# Designing a minibinder against a LytTr domain protein

The target is a LytTr DNA-binding domain-containing protein from Eubacteriales, and the starting design is a 94-residue minibinder. All structures and binding outcomes here come from computation, not from measurement.

Target sequence: MRIEKRQVEGQPLTVIIEYPEWNESVDSLVRKIGRMDLSFVGKTDEGSVNVSISDIYYIENVERKLFLYTKDEVFRFDGTMADIESRIYETGLVRISRTCIMNTGYLSQIRQIRNSHLEAVMENGEILIVSRKYLPDIKRIFKKEGL

Starting design: NSNYEGLTPDERSRLRRQEGQAAEYAHAIRILAALIVMAVSEAEYREILRELRALRALVARALAATTDAELQRTFSSALAELDRMIREVERKLQ

Folding the sequences together gives this model.
């Protein structure tokens, strides 16, 4: 595989893939690069930072404000749930409740607790509530990614 | 870690590919385990069982194709987990 780098002032980060034939290896590479490139502008008390979707564990709406949760930090997102959902299609992020979007890449397990409540246990030990209303969408995403 | 020391470029490439396979299979196992918990119908359990058996075949071939001791342990552990999951789903279909 040959990699060329070219600086173009004013152009957003661009990846060009030239391939002799479309195959599963090329398709997998395109999907992986697409997920790595997606990011959101997050805000902290110290300013704005670009938060890669690959670093996000989950996104939560708390009192009409959206927060991006990573391994060690939380960032505010100035935008709507609709803004996020329009950009996470095919990324492995899935809505699990009215207020929460989970990154399936950091999921440790789904477990059932009393009275049919479901929880997502994340790899860092955080626990997210899963609403049964979203199970059809969650199952659809899981079948597409895991299989 | 020093797992790559003394390996040729081709051997390092093969090992990295096999490590990537192990990560992919671990992810698929977590997804299938989640689907088992969320399943509510016989049709869902039957679909999951087909996928568990397909993944088991892939992991068994990967185990047979690796000589690295750590990867052998990882793939063997994955097979054991898949066998447990298959038995669980089979019980639900009785």
């Amino acid at each position: 595989m040959r990699i060329e780098k070219r600086q173009v002032e004013g152009q957003p980060l661009t990846v060009i893939i030239e391939y002799p034939e479309w195959n599963e290896s090329v398709d997998s590479l395109v999907r992986k690069i697409g997920r790595m490139d997606l990011s959101f502008v997050g805000k902290t008390d110290e300013g704005s930072v670009n938060v890669s979707i690959s670093d996000i564990y989950y996104i939560e709406n708390v009192e009409r404000k959206l927060f991006l949760y990573t391994k060690d930090e939380v960032f505010r997102f100035d935008g709507t749930m609709a803004d996020i959902e329009s950009r996470i299609y095919e990324t492995g992020l899935v809505r699990i409740s009215r207020t929460c979007i989970m990154n399936t890449g950091y999921l440790s397990q789904i477990r059932q607790i009393r009275n049919s409540h479901l929880e997502a246990v994340m790899e860092n030990g955080e626990i997210l509530i899963v609403s049964r209303k979203y199970l059809p969408d969650i199952k659809r995403i899981f079948k597409k990614e895991g299989l | 870690n020093s797992n790559y020391e003394g390996l040729t470029p081709d051997e390092r490439s093969r090992l990295r590919r096999q490590e990537g396979q192990a990560a992919e299979y671990a992810h698929a196992i977590r997804i299938l385990a989640a689907l088992i918990v969320m399943a509510v119908s016989e049709a869902e359990y039957r679909e999951i069982l087909r996928e568990l058996r397909a993944l088991r075949a892939l992991v068994a071939r990967a185990l047979a194709a690796t000589t690295d001791a750590e990867l052998q342990r990882t793939f063997s552990s994955a097979l054991a987990e898949l066998d447990r999951m298959i038995r669980e789903v089979e019980r639900k279909l009785q």

The binder lays its first helix across the target's C-terminal region. Binder residues Ile31, Ala34, Leu35 and Met38 gather around target Phe142, while Val37 rests on target Ile110 and Arg111, and Arg30 pairs with target Glu123. From the binder's second helix, Glu44 and Glu47 form salt bridges with target Lys139 and Lys143. Each variant is made from, and compared with, the current lead, which at first is this design.

1. What happens with M38S in the first helix and V40D in the following loop? Result: The variant is predicted to bind far worse. Binder Met38 lies against target Leu135, Ile138, Lys139 and Phe142, whereas Val40 only grazes Lys139. The variant has no reliable modelled placement, and this pair alone cannot show which substitution is responsible.

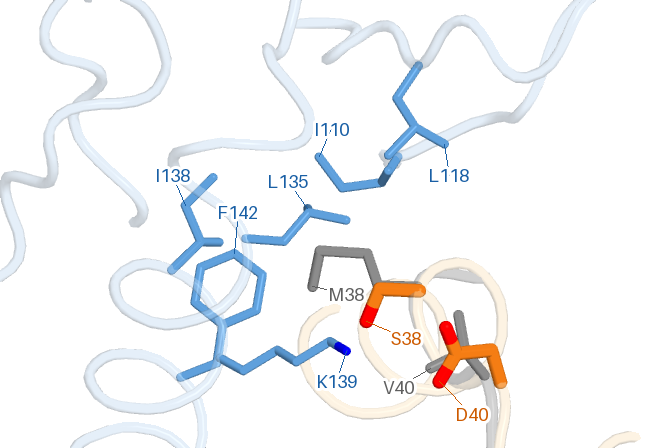
M38S and V40D laid onto the earlier pose near target Leu135, Lys139 and Phe142, with old side chains gray, new ones orange and target residues blue. Here and below, any dashes link polar atoms that lie close in one sampled model; a bond that most other predictions lack is treated as absent in the text.

2. What does M38S do alone? Result: Computed binding drops sharply, again without a dependable pose, so the serine is enough to cause such a loss. It is short and polar, and probably cannot cover the hydrophobic patch that methionine reaches.

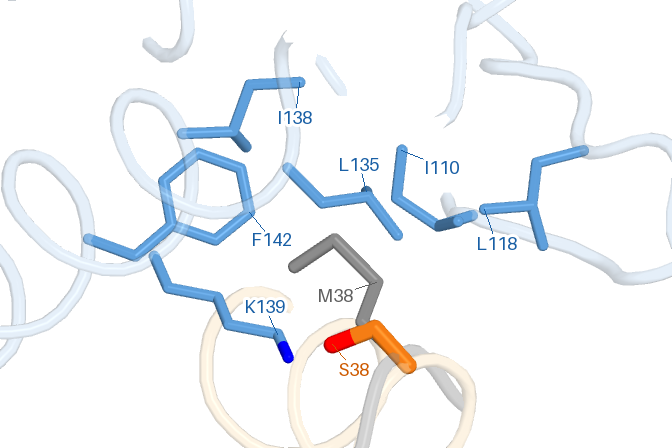
M38S laid onto the earlier pose, among target Leu135, Ile138 and Phe142.

3. How does E51K, a charge reversal in the second helix, fare? Result: It is expected to enhance affinity. Like the glutamate, binder Lys51 rests on target Leu147, but it also hydrogen-bonds to the backbone of target Lys143. Binder Leu35 and Glu47 now pack against Lys143 too, and His27 meets target Thr104. A positive side chain plausibly suits the backbone oxygens at the end of the target's helix. This variant becomes the current lead.

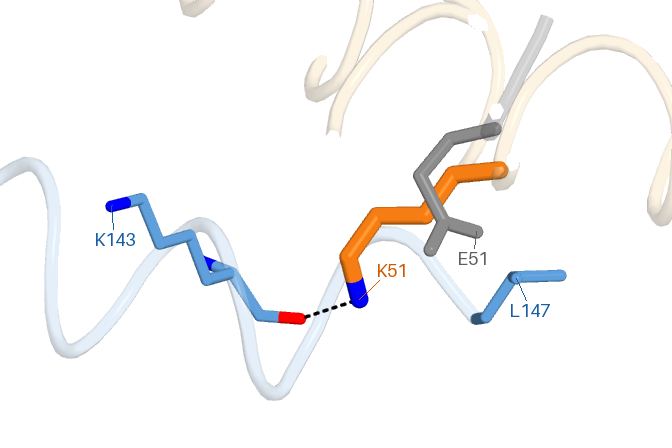
E51K beside target Lys143 and Leu147.

4. What is the effect of M38S with Lys51 in place? Result: This variant is predicted to bind much worse, and it cannot be placed on the target with confidence. The new lysine apparently does not make up for losing methionine's hydrophobic contacts.

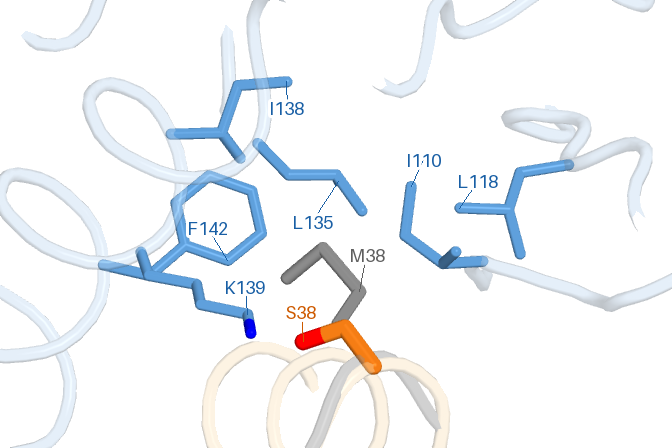
M38S laid onto the lead's pose, near target Leu135, Ile138 and Phe142.

5. What about A28P with L32Q, both in the first helix? Result: Computed binding falls steeply. Binder Ala28 brushes target Glu145 and Gly146, while Pro28 keeps no stable contact. Binder Leu32 packs against Gly146, which Gln32 hardly reaches. The binder shifts, and its Leu35 and Glu47 lose their hold on target Lys143. Proline may distort the helix and glutamine may weaken the packing, but their effects are not separated.

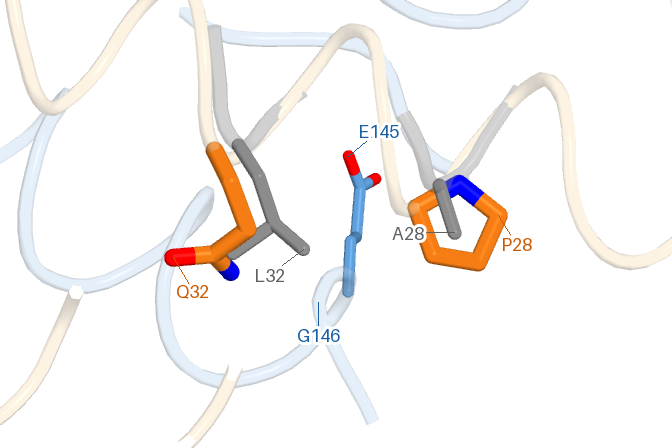
A28P and L32Q near target Glu145 and Gly146.

6. Does E24V, earlier in that helix, matter? Result: Predicted binding is about the same. Binder Glu24 forms a salt bridge with target Lys32, and valine makes no lasting contact, though binder Tyr25 and Ala28 settle against target Leu147. Either the bridge contributes little or the new packing offsets it. The lead keeps Glu24.

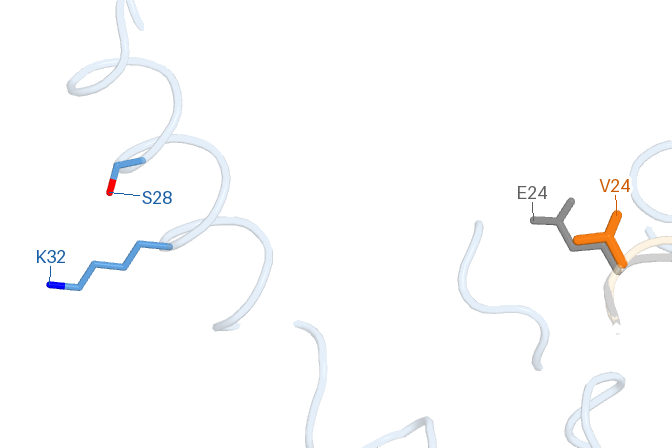
E24V with target Ser28 and Lys32.

7. What comes of V37I, which adds a methylene group? Result: Little change in affinity is expected. Binder Val37 touches target Ile110 and Arg111, while isoleucine holds only Ile110. Either branched hydrophobic residue seems adequate beside this strand, and valine stays.

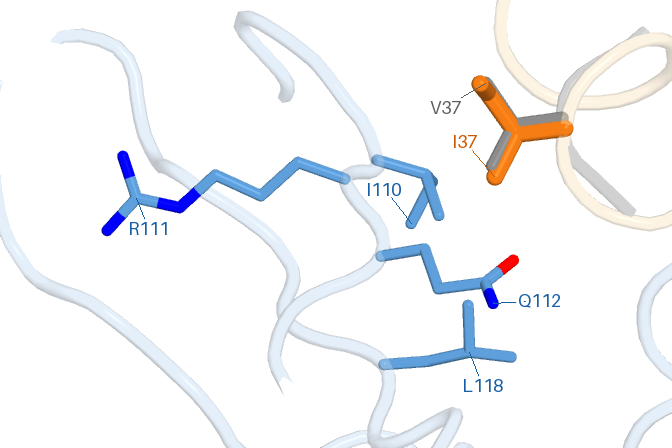
V37I beside target Ile110, Arg111 and Gln112.

8. How do V40D in the loop and E47F in the second helix perform together? Result: Computed binding goes up. Binder Asp40 turns a glancing contact with target Lys139 into a salt bridge. Binder Phe47 gives up glutamate's bridge to target Lys143 but still packs there, presumably along the lysine's hydrocarbon stem. Binder Lys51 loses its hydrogen bond to that residue's backbone. Neither substitution can be credited alone, and both join Lys51 in the current lead.

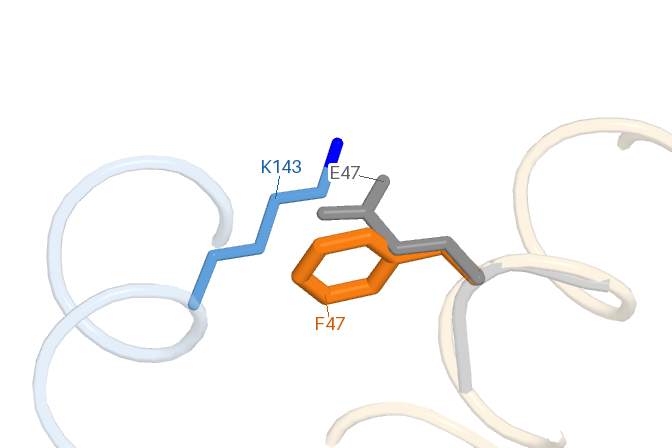
E47F against target Lys143.

9. What does I31R do in the first helix? Result: It is expected to reduce affinity greatly. Binder Ile31 packs against target Phe142, Glu145 and Gly146. Arginine keeps the first two and adds a salt bridge to Glu145, but both it and binder Leu32 lose Gly146. Binder Glu44 also gains a bridge to target Lys143, and Leu55 reaches target Leu147. The likely lesson is that new charge pairs do not replace a snug hydrophobic fit beside Phe142.

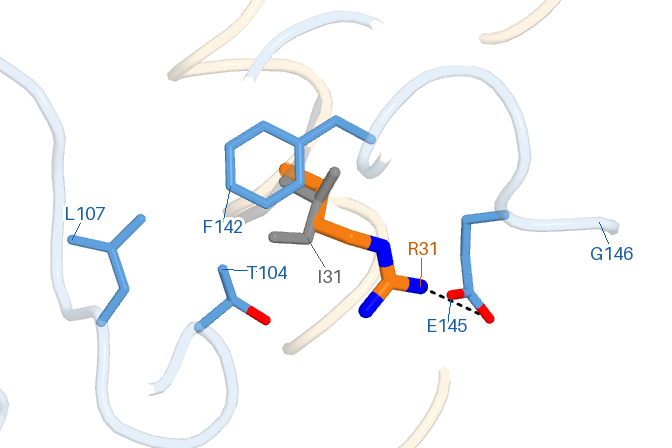
I31R among target Phe142, Glu145 and Gly146.

10. What follows from A34L, one helical turn along? Result: The variant is predicted to bind far worse. Binder Ala34 sits against target Ile110 and Phe142, and leucine extends to Leu107 and Gln109 as well. Some packing appears elsewhere, but binder Arg30 loses target Ser108 and Glu123, and Ile31 loses target Glu145. The larger side chain probably crowds a spot where the helix needs to sit close.

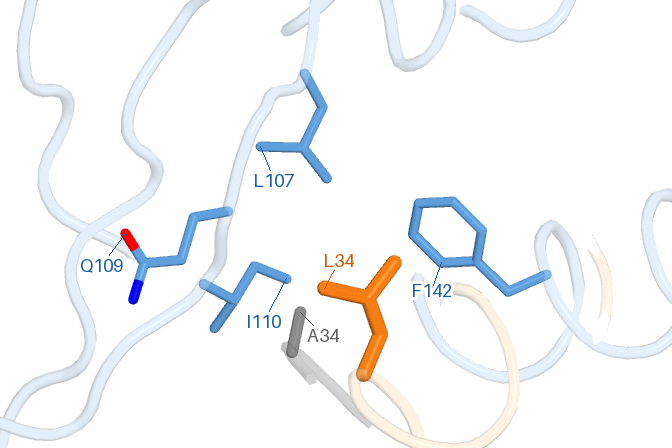
A34L among target Leu107, Gln109, Ile110 and Phe142.

11. How does D40E, a longer acid in the loop, compare? Result: Computed binding holds roughly level. Binder Glu40 keeps the salt bridge with target Lys139 and adds one with Arg132. The extra pairing may be too exposed to water to count for much, and the lead retains aspartate.

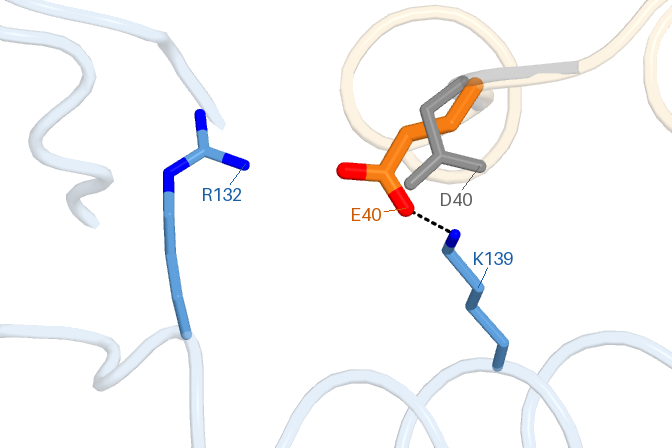
D40E with target Arg132 and Lys139.

12. What happens when I31R is combined with F47Y? Result: Predicted binding goes down by a wide margin. Binder Tyr47 packs against target Lys143 as phenylalanine does, but Arg31 retains only target Phe142. The pose moves, taking binder Arg30 off target Leu107 and Ser108, and Leu32 off Gly146. Since I31R causes a large loss alone, it is the likelier culprit, and tyrosine's own effect is unknown.

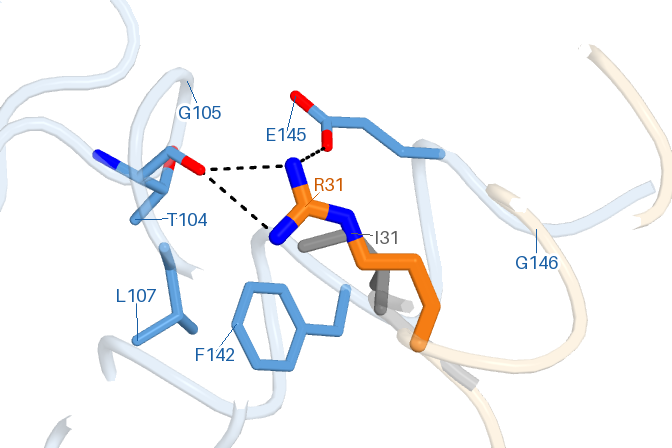
I31R near target Leu107, Phe142, Glu145 and Gly146.

13. Does K51R, exchanging one basic residue for another, make a difference? Result: Affinity is expected to stay much as it is. In the current lead, binder Lys51 packs against target Leu147 and hydrogen-bonds to its backbone, and arginine does both. Either long, positive side chain seems to suit the target's C-terminus. Lysine remains.

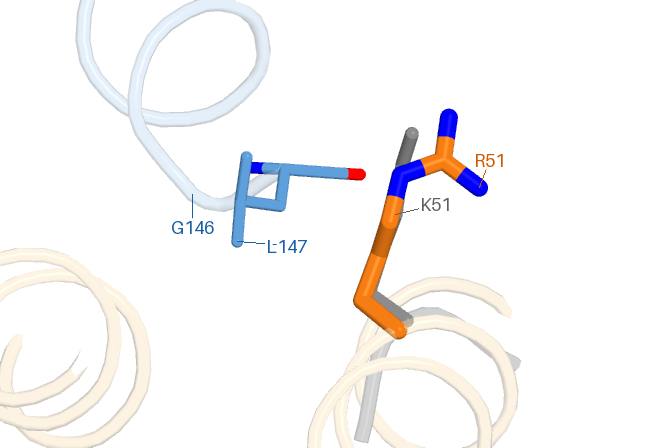
K51R beside target Gly146 and Leu147.

14. What about E24D, a shorter acid in the first helix? Result: The variant is predicted to bind about as well as the lead. Binder Glu24 now only skims target Leu147, and aspartate has no consistent partner. Binder Ile31 also loses its contact with target Glu145. As with valine, the outcome suggests that position 24 is peripheral, and it stays glutamate.

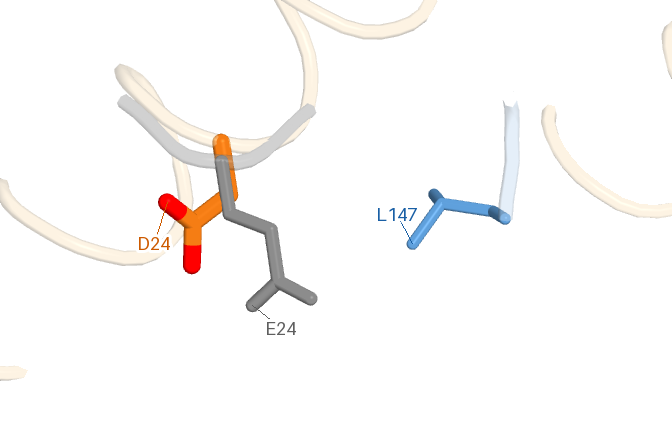
E24D near target Leu147.

15. How do M38L and F47M fare as a pair? Result: Computed binding is essentially unchanged. Binder Leu38 keeps target Leu135, Phe142 and the backbone hydrogen bond to Lys139, trading Ile138 for Ile110 and Leu118. Binder Met47 still lies along target Lys143. Binder His27 and Lys51 gain hydrogen bonds to target Glu145 and the Lys143 backbone, respectively. Both positions seem to accept another sizeable hydrophobic residue, although opposing effects could cancel. Neither substitution is kept.

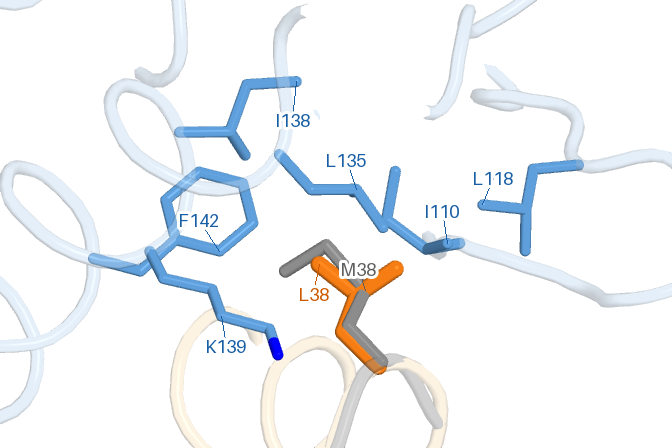
M38L among target Ile110, Leu118, Leu135, Ile138 and Phe142.

16. What is the effect of I31V with K51F? Result: The pair is expected to reduce affinity. Binder Val31 keeps target Phe142 and Gly146 but loses Glu145, while Phe51 packs against target Leu147 without lysine's hydrogen bond. Binder Leu32 moves from Gly146 to Leu147, and Arg30 loses its bonds to target Leu107 and Glu123. Some new packing forms elsewhere, and either substitution, or both, could account for the decline.

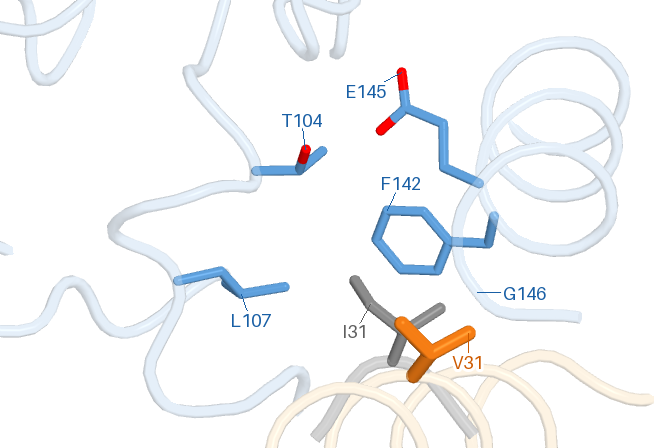
I31V beside target Phe142, Glu145 and Gly146.

17. What does R30V do in the first helix? Result: The variant is predicted to bind better. Binder Arg30 hydrogen-bonds to the backbone of target Leu107, touches Ser108 and forms a salt bridge with Glu123. Valine gives up the polar bonds and simply packs against Leu107 and Ser108. A compact hydrophobic group may fit here at less cost than a flexible, charged one that must shed water. Val30 enters the current lead.

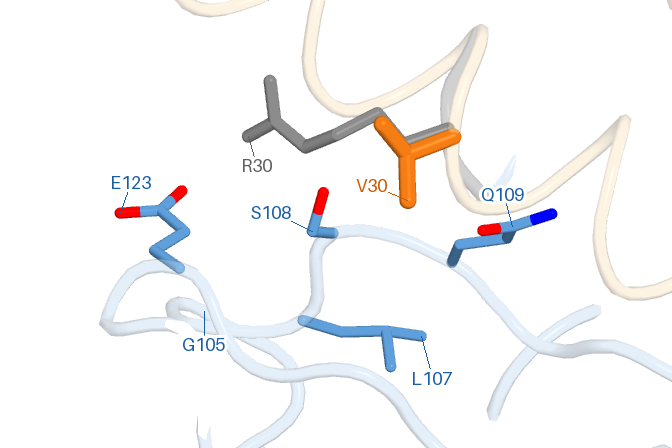
R30V near target Leu107, Ser108 and Glu123.

18. Does I48V, in the second helix, have an effect? Result: Predicted binding barely moves. Neither residue makes a persistent contact with the target, which probably explains the indifference. Isoleucine stays.

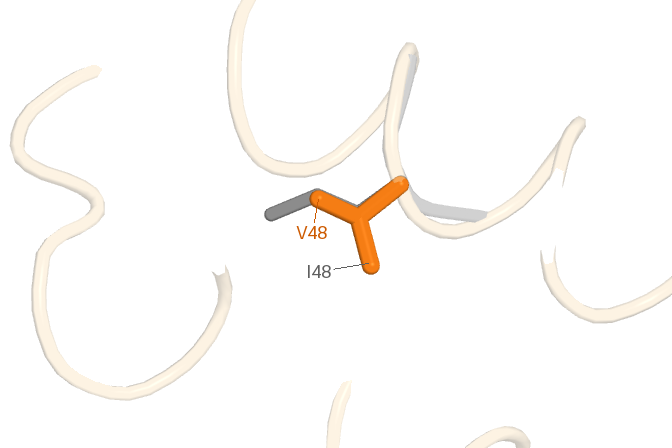
I48V, with no target residue close enough to draw.

The best design overall is variant 17, carrying R30V, V40D, E47F and E51K. It has a confidently modelled interface and is predicted to bind far better than the starting design.

Final design: NSNYEGLTPDERSRLRRQEGQAAEYAHAIVILAALIVMADSEAEYRFILRKLRALRALVARALAATTDAELQRTFSSALAELDRMIREVERKLQ

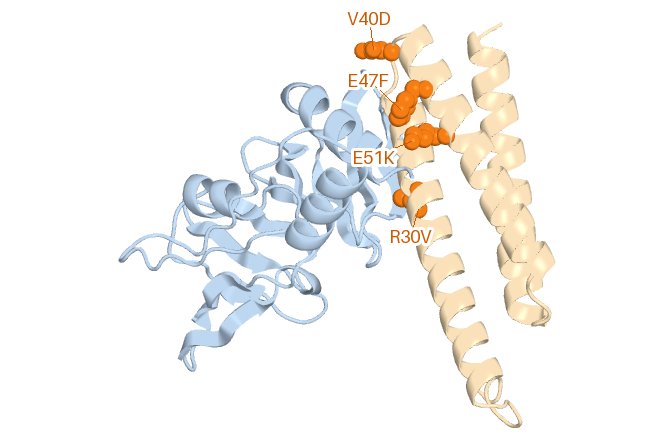
The final complex, with the target pale blue, the binder pale orange and side chains that differ from the start as orange spheres.

For this target, the predictions favor a closely fitted hydrophobic helix face around target Phe142 and Ile110. On the binder, that means isoleucine at 31, a small alanine at 34 and a substantial hydrophobic residue at 38, either methionine or possibly leucine. Leu32 and Leu35 complete the face, position 37 takes valine or isoleucine, and valine is preferred to arginine at 30.

Around that core, the predictions favor lysine or arginine at binder position 51, next to target Leu147. They also favor an acid at 40, facing target Lys139, together with a hydrophobic residue at 47, along target Lys143. Binder positions 24 and 48 tolerate the substitutions tried.

The choices to avoid are serine at 38, arginine at 31 and leucine at 34, along with the pairs A28P with L32Q and I31V with K51F. In these models, an added salt bridge is no guarantee of better binding, and the fit of the hydrophobic face appears to matter more.